# Shaping a nanobody against a DUF4440 domain-containing protein

A glutamate on one strand of the target, a DUF4440 domain-containing protein, meets three side chains of the starting nanobody at once. Beside it lies a largely hydrophobic surface.

Target sequence: MSFSGAFTDLNARFTETVNGHDPHRWAALFSEDAVLIPAGEPSVTGRAGIETWAEGAMKIWNHLEIHDGGSCSTEGDVVWEQGTWTGNINVPDAKETMDISGNFLLVAEKEGSALRIKAHTWSVNPPN

Starting nanobody: QVQLVESGGALVQPGGSLRLSCAASGFLSSEAMMRWYRQAPGKEREWVAYIIEHLRRISYEDSVKGRFTISRDDARNTVYLQMNSLKPEDTAVYYCAKAPTIFIAPGGASWGQGTQVTVSS

This is the structural model for those sequences.
Amino acid sequence: MSFSGAFTDLNARFTETVNGHDPHRWAALFSEDAVLIPAGEPSVTGRAGIETWAEGAMKIWNHLEIHDGGSCSTEGDVVWEQGTWTGNINVPDAKETMDISGNFLLVAEKEGSALRIKAHTWSVNPPN
Amino acid sequence: QVQLVESGGALVQPGGSLRLSCAASGFLSSEAMMRWYRQAPGKEREWVAYIIEHLRRISYEDSVKGRFTISRDDARNTVYLQMNSLKPEDTAVYYCAKAPTIFIAPGGASWGQGTQVTVSS
Repeated sequence: MSFSGAFTDLNARFTETVNGHDPHRWAALFSEDAVLIPAGEPSVTGRAGIETWAEGAMKIWNHLEIHDGGSCSTEGDVVWEQGTWTGNINVPDAKETMDISGNFLLVAEKEGSALRIKAHTWSVNPPN
Repeated sequence: QVQLVESGGALVQPGGSLRLSCAASGFLSSEAMMRWYRQAPGKEREWVAYIIEHLRRISYEDSVKGRFTISRDDARNTVYLQMNSLKPEDTAVYYCAKAPTIFIAPGGASWGQGTQVTVSS
């Protein structure tokens, strides 16, 4: 069984929950002891803390697209994915939006045929 | 450990100019979204300008466009607001703020103590 389908499914649910503004369902993609490492800020540990972080973040996100670059381990229960992302956000208090993009790394653990996020980080790239 | 200290507020006549400073410590202002807000008496706090140095993004609230300029000094880790052609409606306490990220609403921001700008004859 290939992981590429499992990461495709995880990426779809990640995108769906961000774009649907559902912090609870988004946080449920993470393991209970997961670590979120947001660009430019302190890490957040644990699913409950990640859900709380997402409640703030999803107030400003308009649209996210994930573009994976591939890679995963075929041994053991820990696998990883890297790629790029694009998005559009509301700038808080300004009546403006901003297109942004960046890179991500996602480390997951196999749980049966599904994946649960153990660690997730991203960067935000300057415009070209 | 994050600190923001505003300075440069004063009493000026209409048409005058001021430069506000926001000295930052405990973080690199080049790696944060830095903002100026203002609050007039009896009004809610409103944003004025922001700079996101690493994304090369600067923007202004409509009523200050062309009159105000936000900038940074790397060596001093300081954000500036140059205010020209000042009007009585610019009278307010001006606050510098650091957002924890561009992904979180301002409720999580770090704020300075503010500096008073008064524009009157």

Structures and outcomes here are computed rather than measured, with each effect judged by comparing predicted interfaces. Numbering runs sequentially along each chain, not by an antibody scheme, and residues are the binder's unless marked as the target's. Each step alters the template, the best design so far.

## 1. S59D

S59 in CDR2 hydrogen-bonds to that glutamate, target E96. What happens with aspartate in its place?

Result: Predicted binding is much weaker. The hydrogen bond is lost, and D59 puts a negative charge near target E96, probably repelling it.

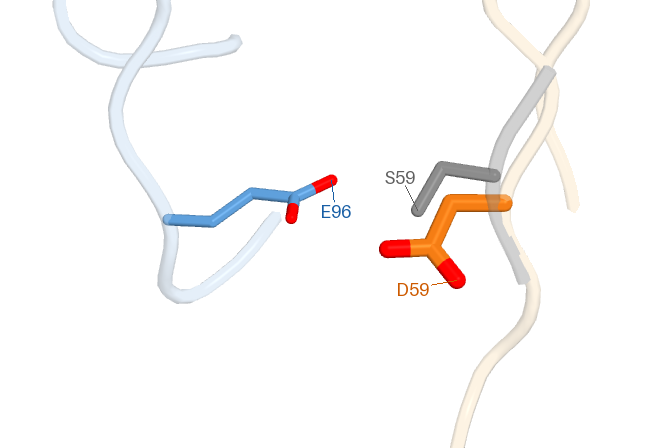
S59D beside target E96, with the old side chain gray, the new one orange and target residues blue. The close-ups each come from a single predicted structure, whose polar contacts are dashed; some don't hold up in repeat predictions, and the text doesn't count them.

## 2. I52W + F103S

I52 in CDR2 rests on target M98, while F103 in CDR3 nestles against target W61, I100, W122 and V124. How does this pair of changes fare?

Result: Predicted binding is about the same, so the template stays. W52 still meets target M98, and S103 hydrogen-bonds to target E41 and touches target W53. New contacts may offset the lost ring.

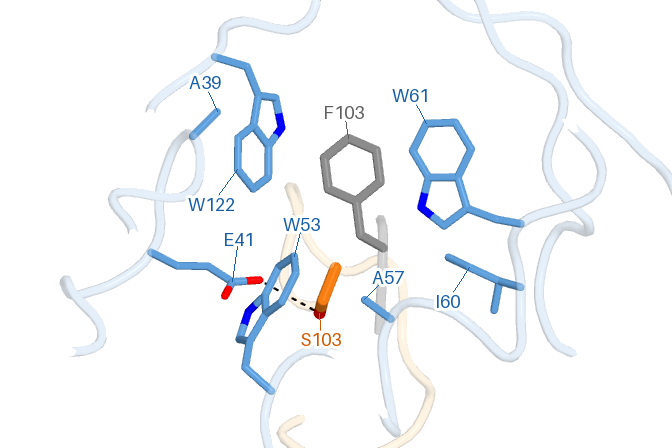
F103S among target E41, W53, W61 and W122.

## 3. I102V

I102 in CDR3 lies against target I89 and I100. Does trimming one carbon matter?

Result: Predicted binding hardly moves, and the change is dropped. V102 keeps only target I89, suggesting that the extra reach contributes little.

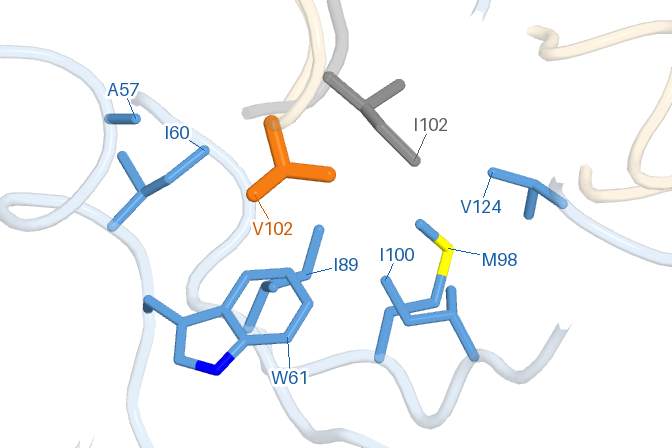
I102V near target I89, M98 and I100.

## 4. R57F

R57 in CDR2 forms a salt bridge with target E96 and leans on target M98. What does phenylalanine do here?

Result: The change makes predicted binding far weaker. No reliable arrangement of the complex emerges, so new contacts are unknown. Losing the charge pair is a plausible cause.

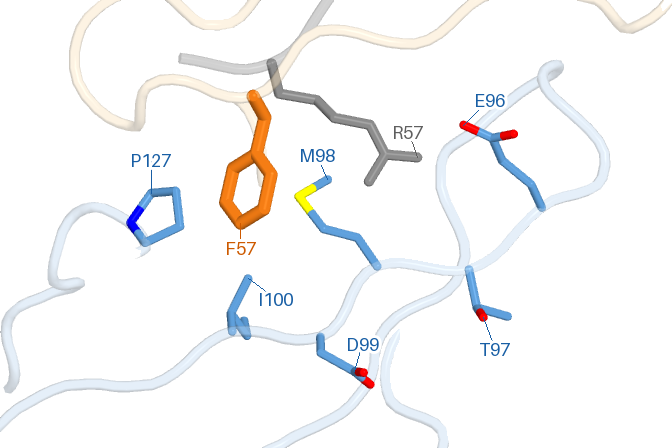
R57F with target E96, M98 and P127.

## 5. E31M

E31 in CDR1 has no lasting contact with the target. How does methionine compare?

Result: Predicted binding is stronger, and this becomes the template. M31 settles against target G40 and V124, while H54 gains a hydrogen bond to the target's V124 backbone. A flexible, nonpolar side chain probably suits this uncharged patch better than a carboxylate.

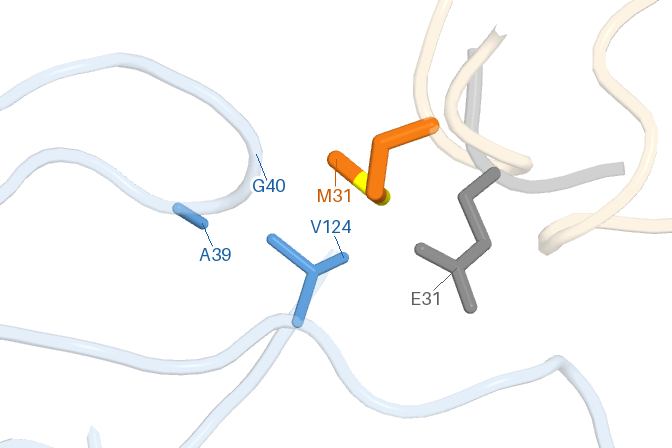
E31M beside target A39, G40 and V124.

## 6. Y50R

Y50 in CDR2 covers target V91 and A94 and hydrogen-bonds to target E96. What follows from arginine?

Result: Much weaker binding is predicted. R50 only grazes target V91 and A94, and framework residues Y37 and W47 lose packing on target D93. The ring likely supplies a broad nonpolar face that arginine cannot.

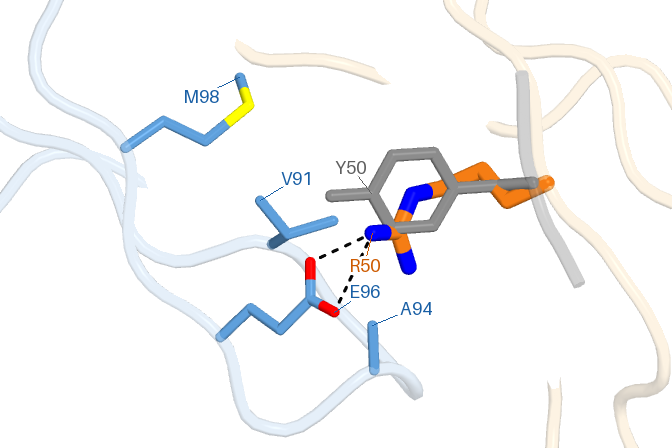
Y50R among target V91, A94, E96 and M98.

## 7. S59T

S59 offers its hydroxyl to target E96. What is the effect of threonine, which adds a methyl group?

Result: Predicted binding weakens. T59 makes only glancing contact with target A94 and E96, and M33, Y50 and I52 each lose some packing. Branching near the backbone may misplace the hydroxyl.

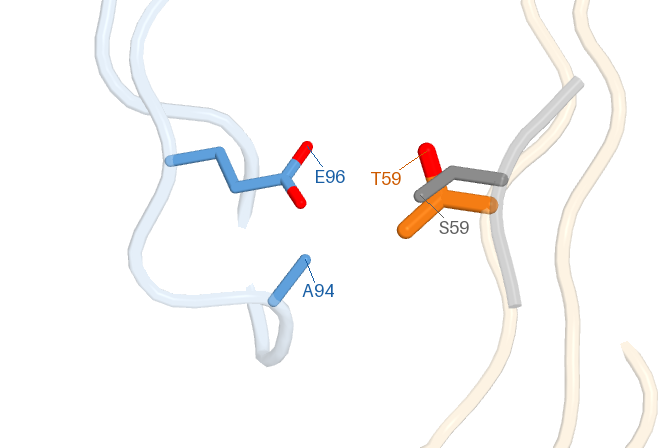
S59T next to target A94 and E96.

## 8. I104V

I104 in CDR3 just brushes target E41, W53 and I60. How does the smaller valine fare?

Result: Stronger binding is predicted, so the template takes on I104V. V104 only skims target E41, while R35 gains a salt bridge to target D93. That bridge also appears with Y50R and S59T, so the contacts do not clearly explain the gain.

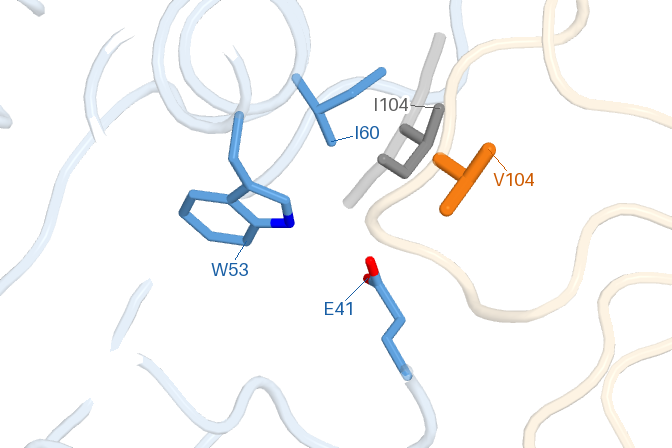
I104V with target E41, W53 and I60.

## 9. A105M

A105 in CDR3 scarcely reaches target I60. What does a longer side chain do?

Result: Predicted binding stays level, and alanine remains. M105 lies against target K59, I60 and P92, but M33 and Y50 each lose a contact, perhaps cancelling the benefit.

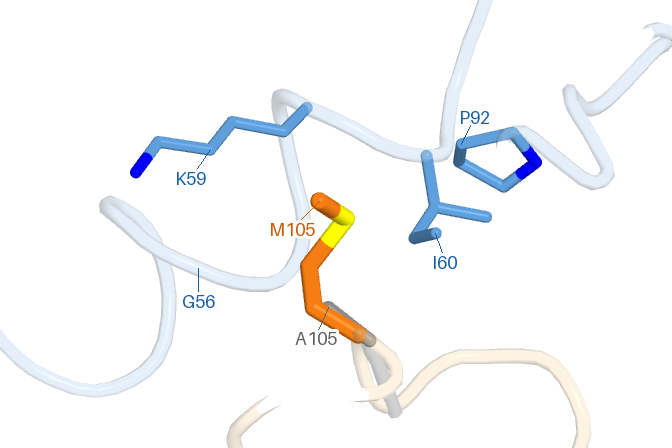
A105M near target K59, I60 and P92.

## 10. T101S + G107E

In CDR3, T101 touches target G40 and E41, hydrogen-bonding to the latter, while G107 has no consistent target partner. What do the two changes do together?

Result: They strengthen predicted binding, and both enter the template. S101 keeps the hydrogen bond, and E107 finds no regular partner. M31 adds packing at target A39 and G40, and F103 at target W122. The loop may seat better, though neither change can be credited alone.

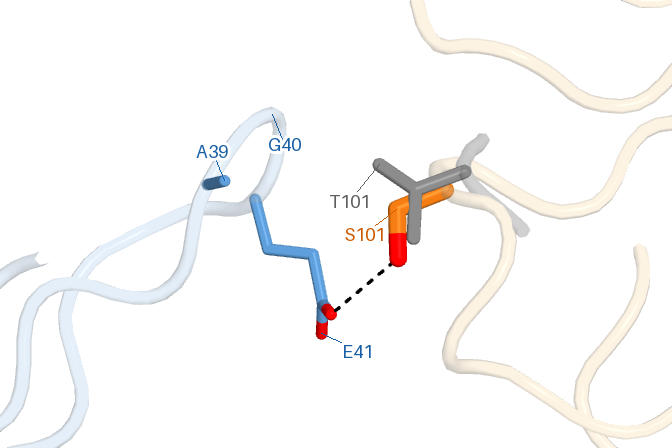
T101S beside target A39, G40 and E41.

## 11. M31E + A109D

M31 sits against target A39, G40 and V124, whereas A109 in CDR3 makes no stable target contact. How do two acidic replacements fare?

Result: Predicted binding is weaker. Neither acid engages the target steadily, and R35 loses its salt bridge. Step 5 points to the loss of methionine as a cause, although A109D may contribute.

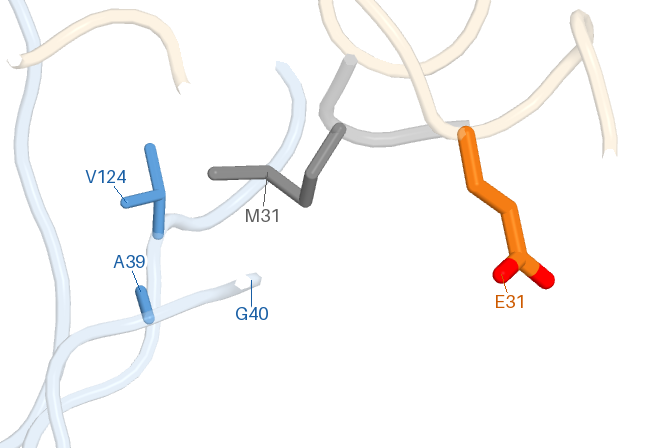
M31E with target A39, G40 and V124.

## 12. A105W

In the current template, A105 rests on target I60. What happens with tryptophan?

Result: Predicted binding is essentially unchanged, and the template stands. W105 exchanges that contact for packing on target P92 and a hydrogen bond to target D93, apparently an even trade.

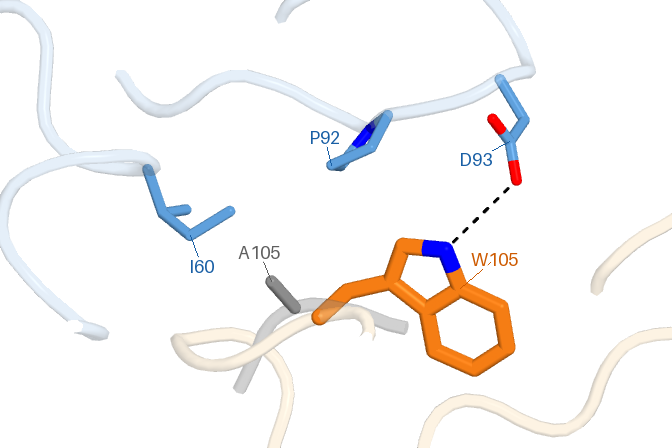
A105W near target I60, P92 and D93.

## 13. S59R

S59 still hydrogen-bonds to target E96. What does a positive charge do here?

Result: Similar binding is predicted, so serine stays. R59 forms a salt bridge with target E96, but M33 and I52 lose their hold on target V91 and M98, respectively. Its bulk may offset the attraction.

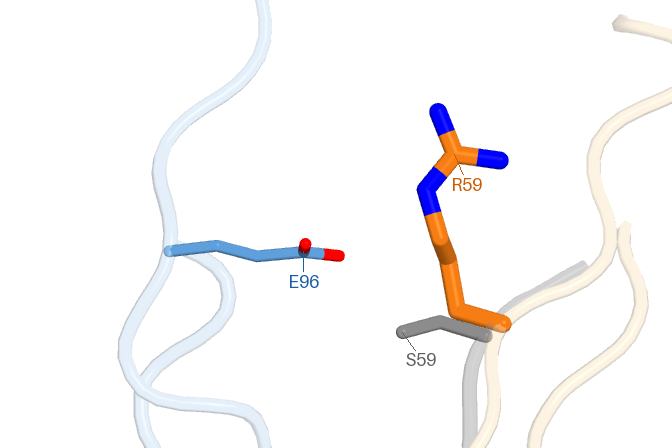
S59R beside target E96.

## 14. R56L

R56 in CDR2 lies along target P127 and hydrogen-bonds to its backbone. How does leucine compare?

Result: Predicted binding holds steady, and the change is not kept. L56 preserves the packing without the hydrogen bond, which therefore seems to add little.

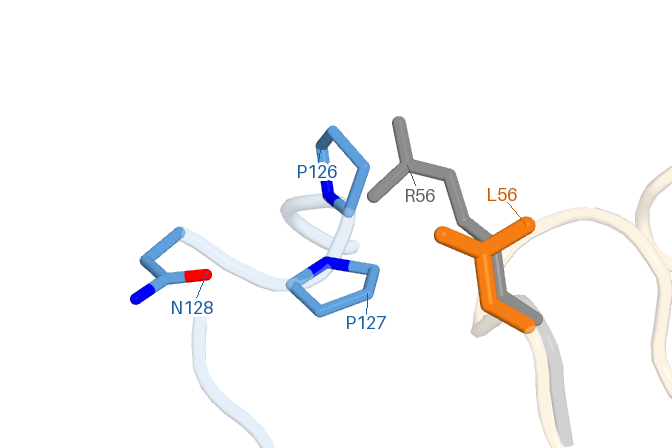
R56L with target P126, P127 and N128.

## 15. S59V + F103V

S59 hydrogen-bonds to target E96, and F103 contacts target W61, I100, W122 and V124. What comes of valine at both positions?

Result: Predicted binding is far weaker, and the nanobody cannot be placed with confidence. Valine lacks both serine's hydroxyl and phenylalanine's reach, so either change or both could be responsible.

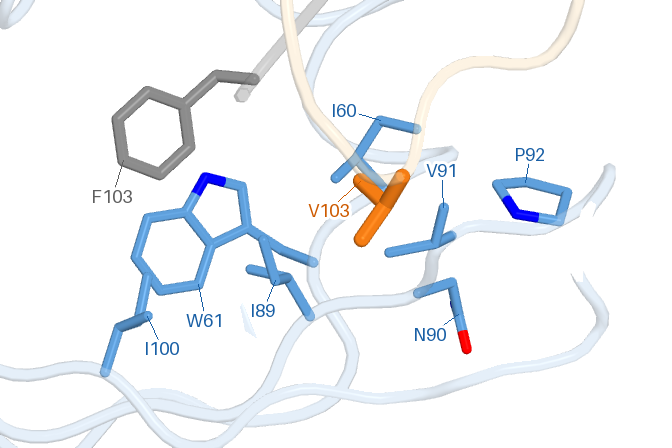
F103V laid onto the template's pose, near target I60, W61, I89 and I100.

## What the target wants

The best design carries E31M + T101S + I104V + G107E, and its predicted binding is much stronger than the starting nanobody's, with a confidently modelled interface.

Final nanobody: QVQLVESGGALVQPGGSLRLSCAASGFLSSMAMMRWYRQAPGKEREWVAYIIEHLRRISYEDSVKGRFTISRDDARNTVYLQMNSLKPEDTAVYYCAKAPSIFVAPEGASWGQGTQVTVSS

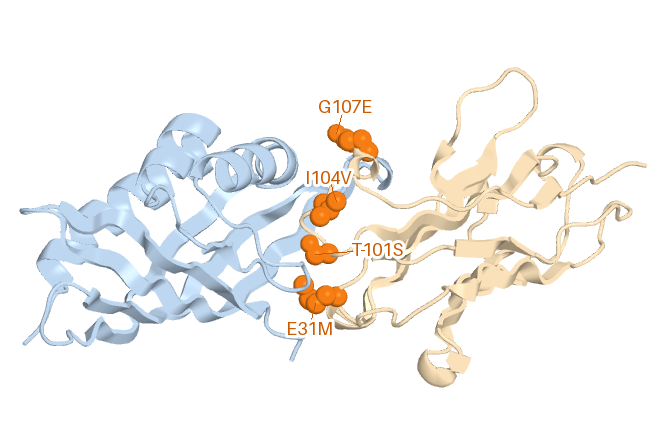
The whole final complex, with the target pale blue, the binder pale orange and side chains that differ from the start as orange spheres.

Around target E96, the predictions favor hydrogen-bond donors and positive charge: tyrosine at 50, arginine at 57 and serine at 59, where arginine is also tolerated. R35 and Y37 offer similar chemistry to target D93.

On the nonpolar surface, they favor methionine over glutamate at 31. I102 and F103 cover the target's hydrophobic residues, although valine serves at 102, as does serine at 103 when paired with I52W. Near target E41, they prefer valine to isoleucine at 104, and serine at 101 in combination with E107. Extra bulk at 105 brings no predicted gain.

The changes to avoid, by these predictions, are aspartate or threonine at 59, arginine at 50, phenylalanine at 57, acids at both 31 and 109, and valines at both 59 and 103.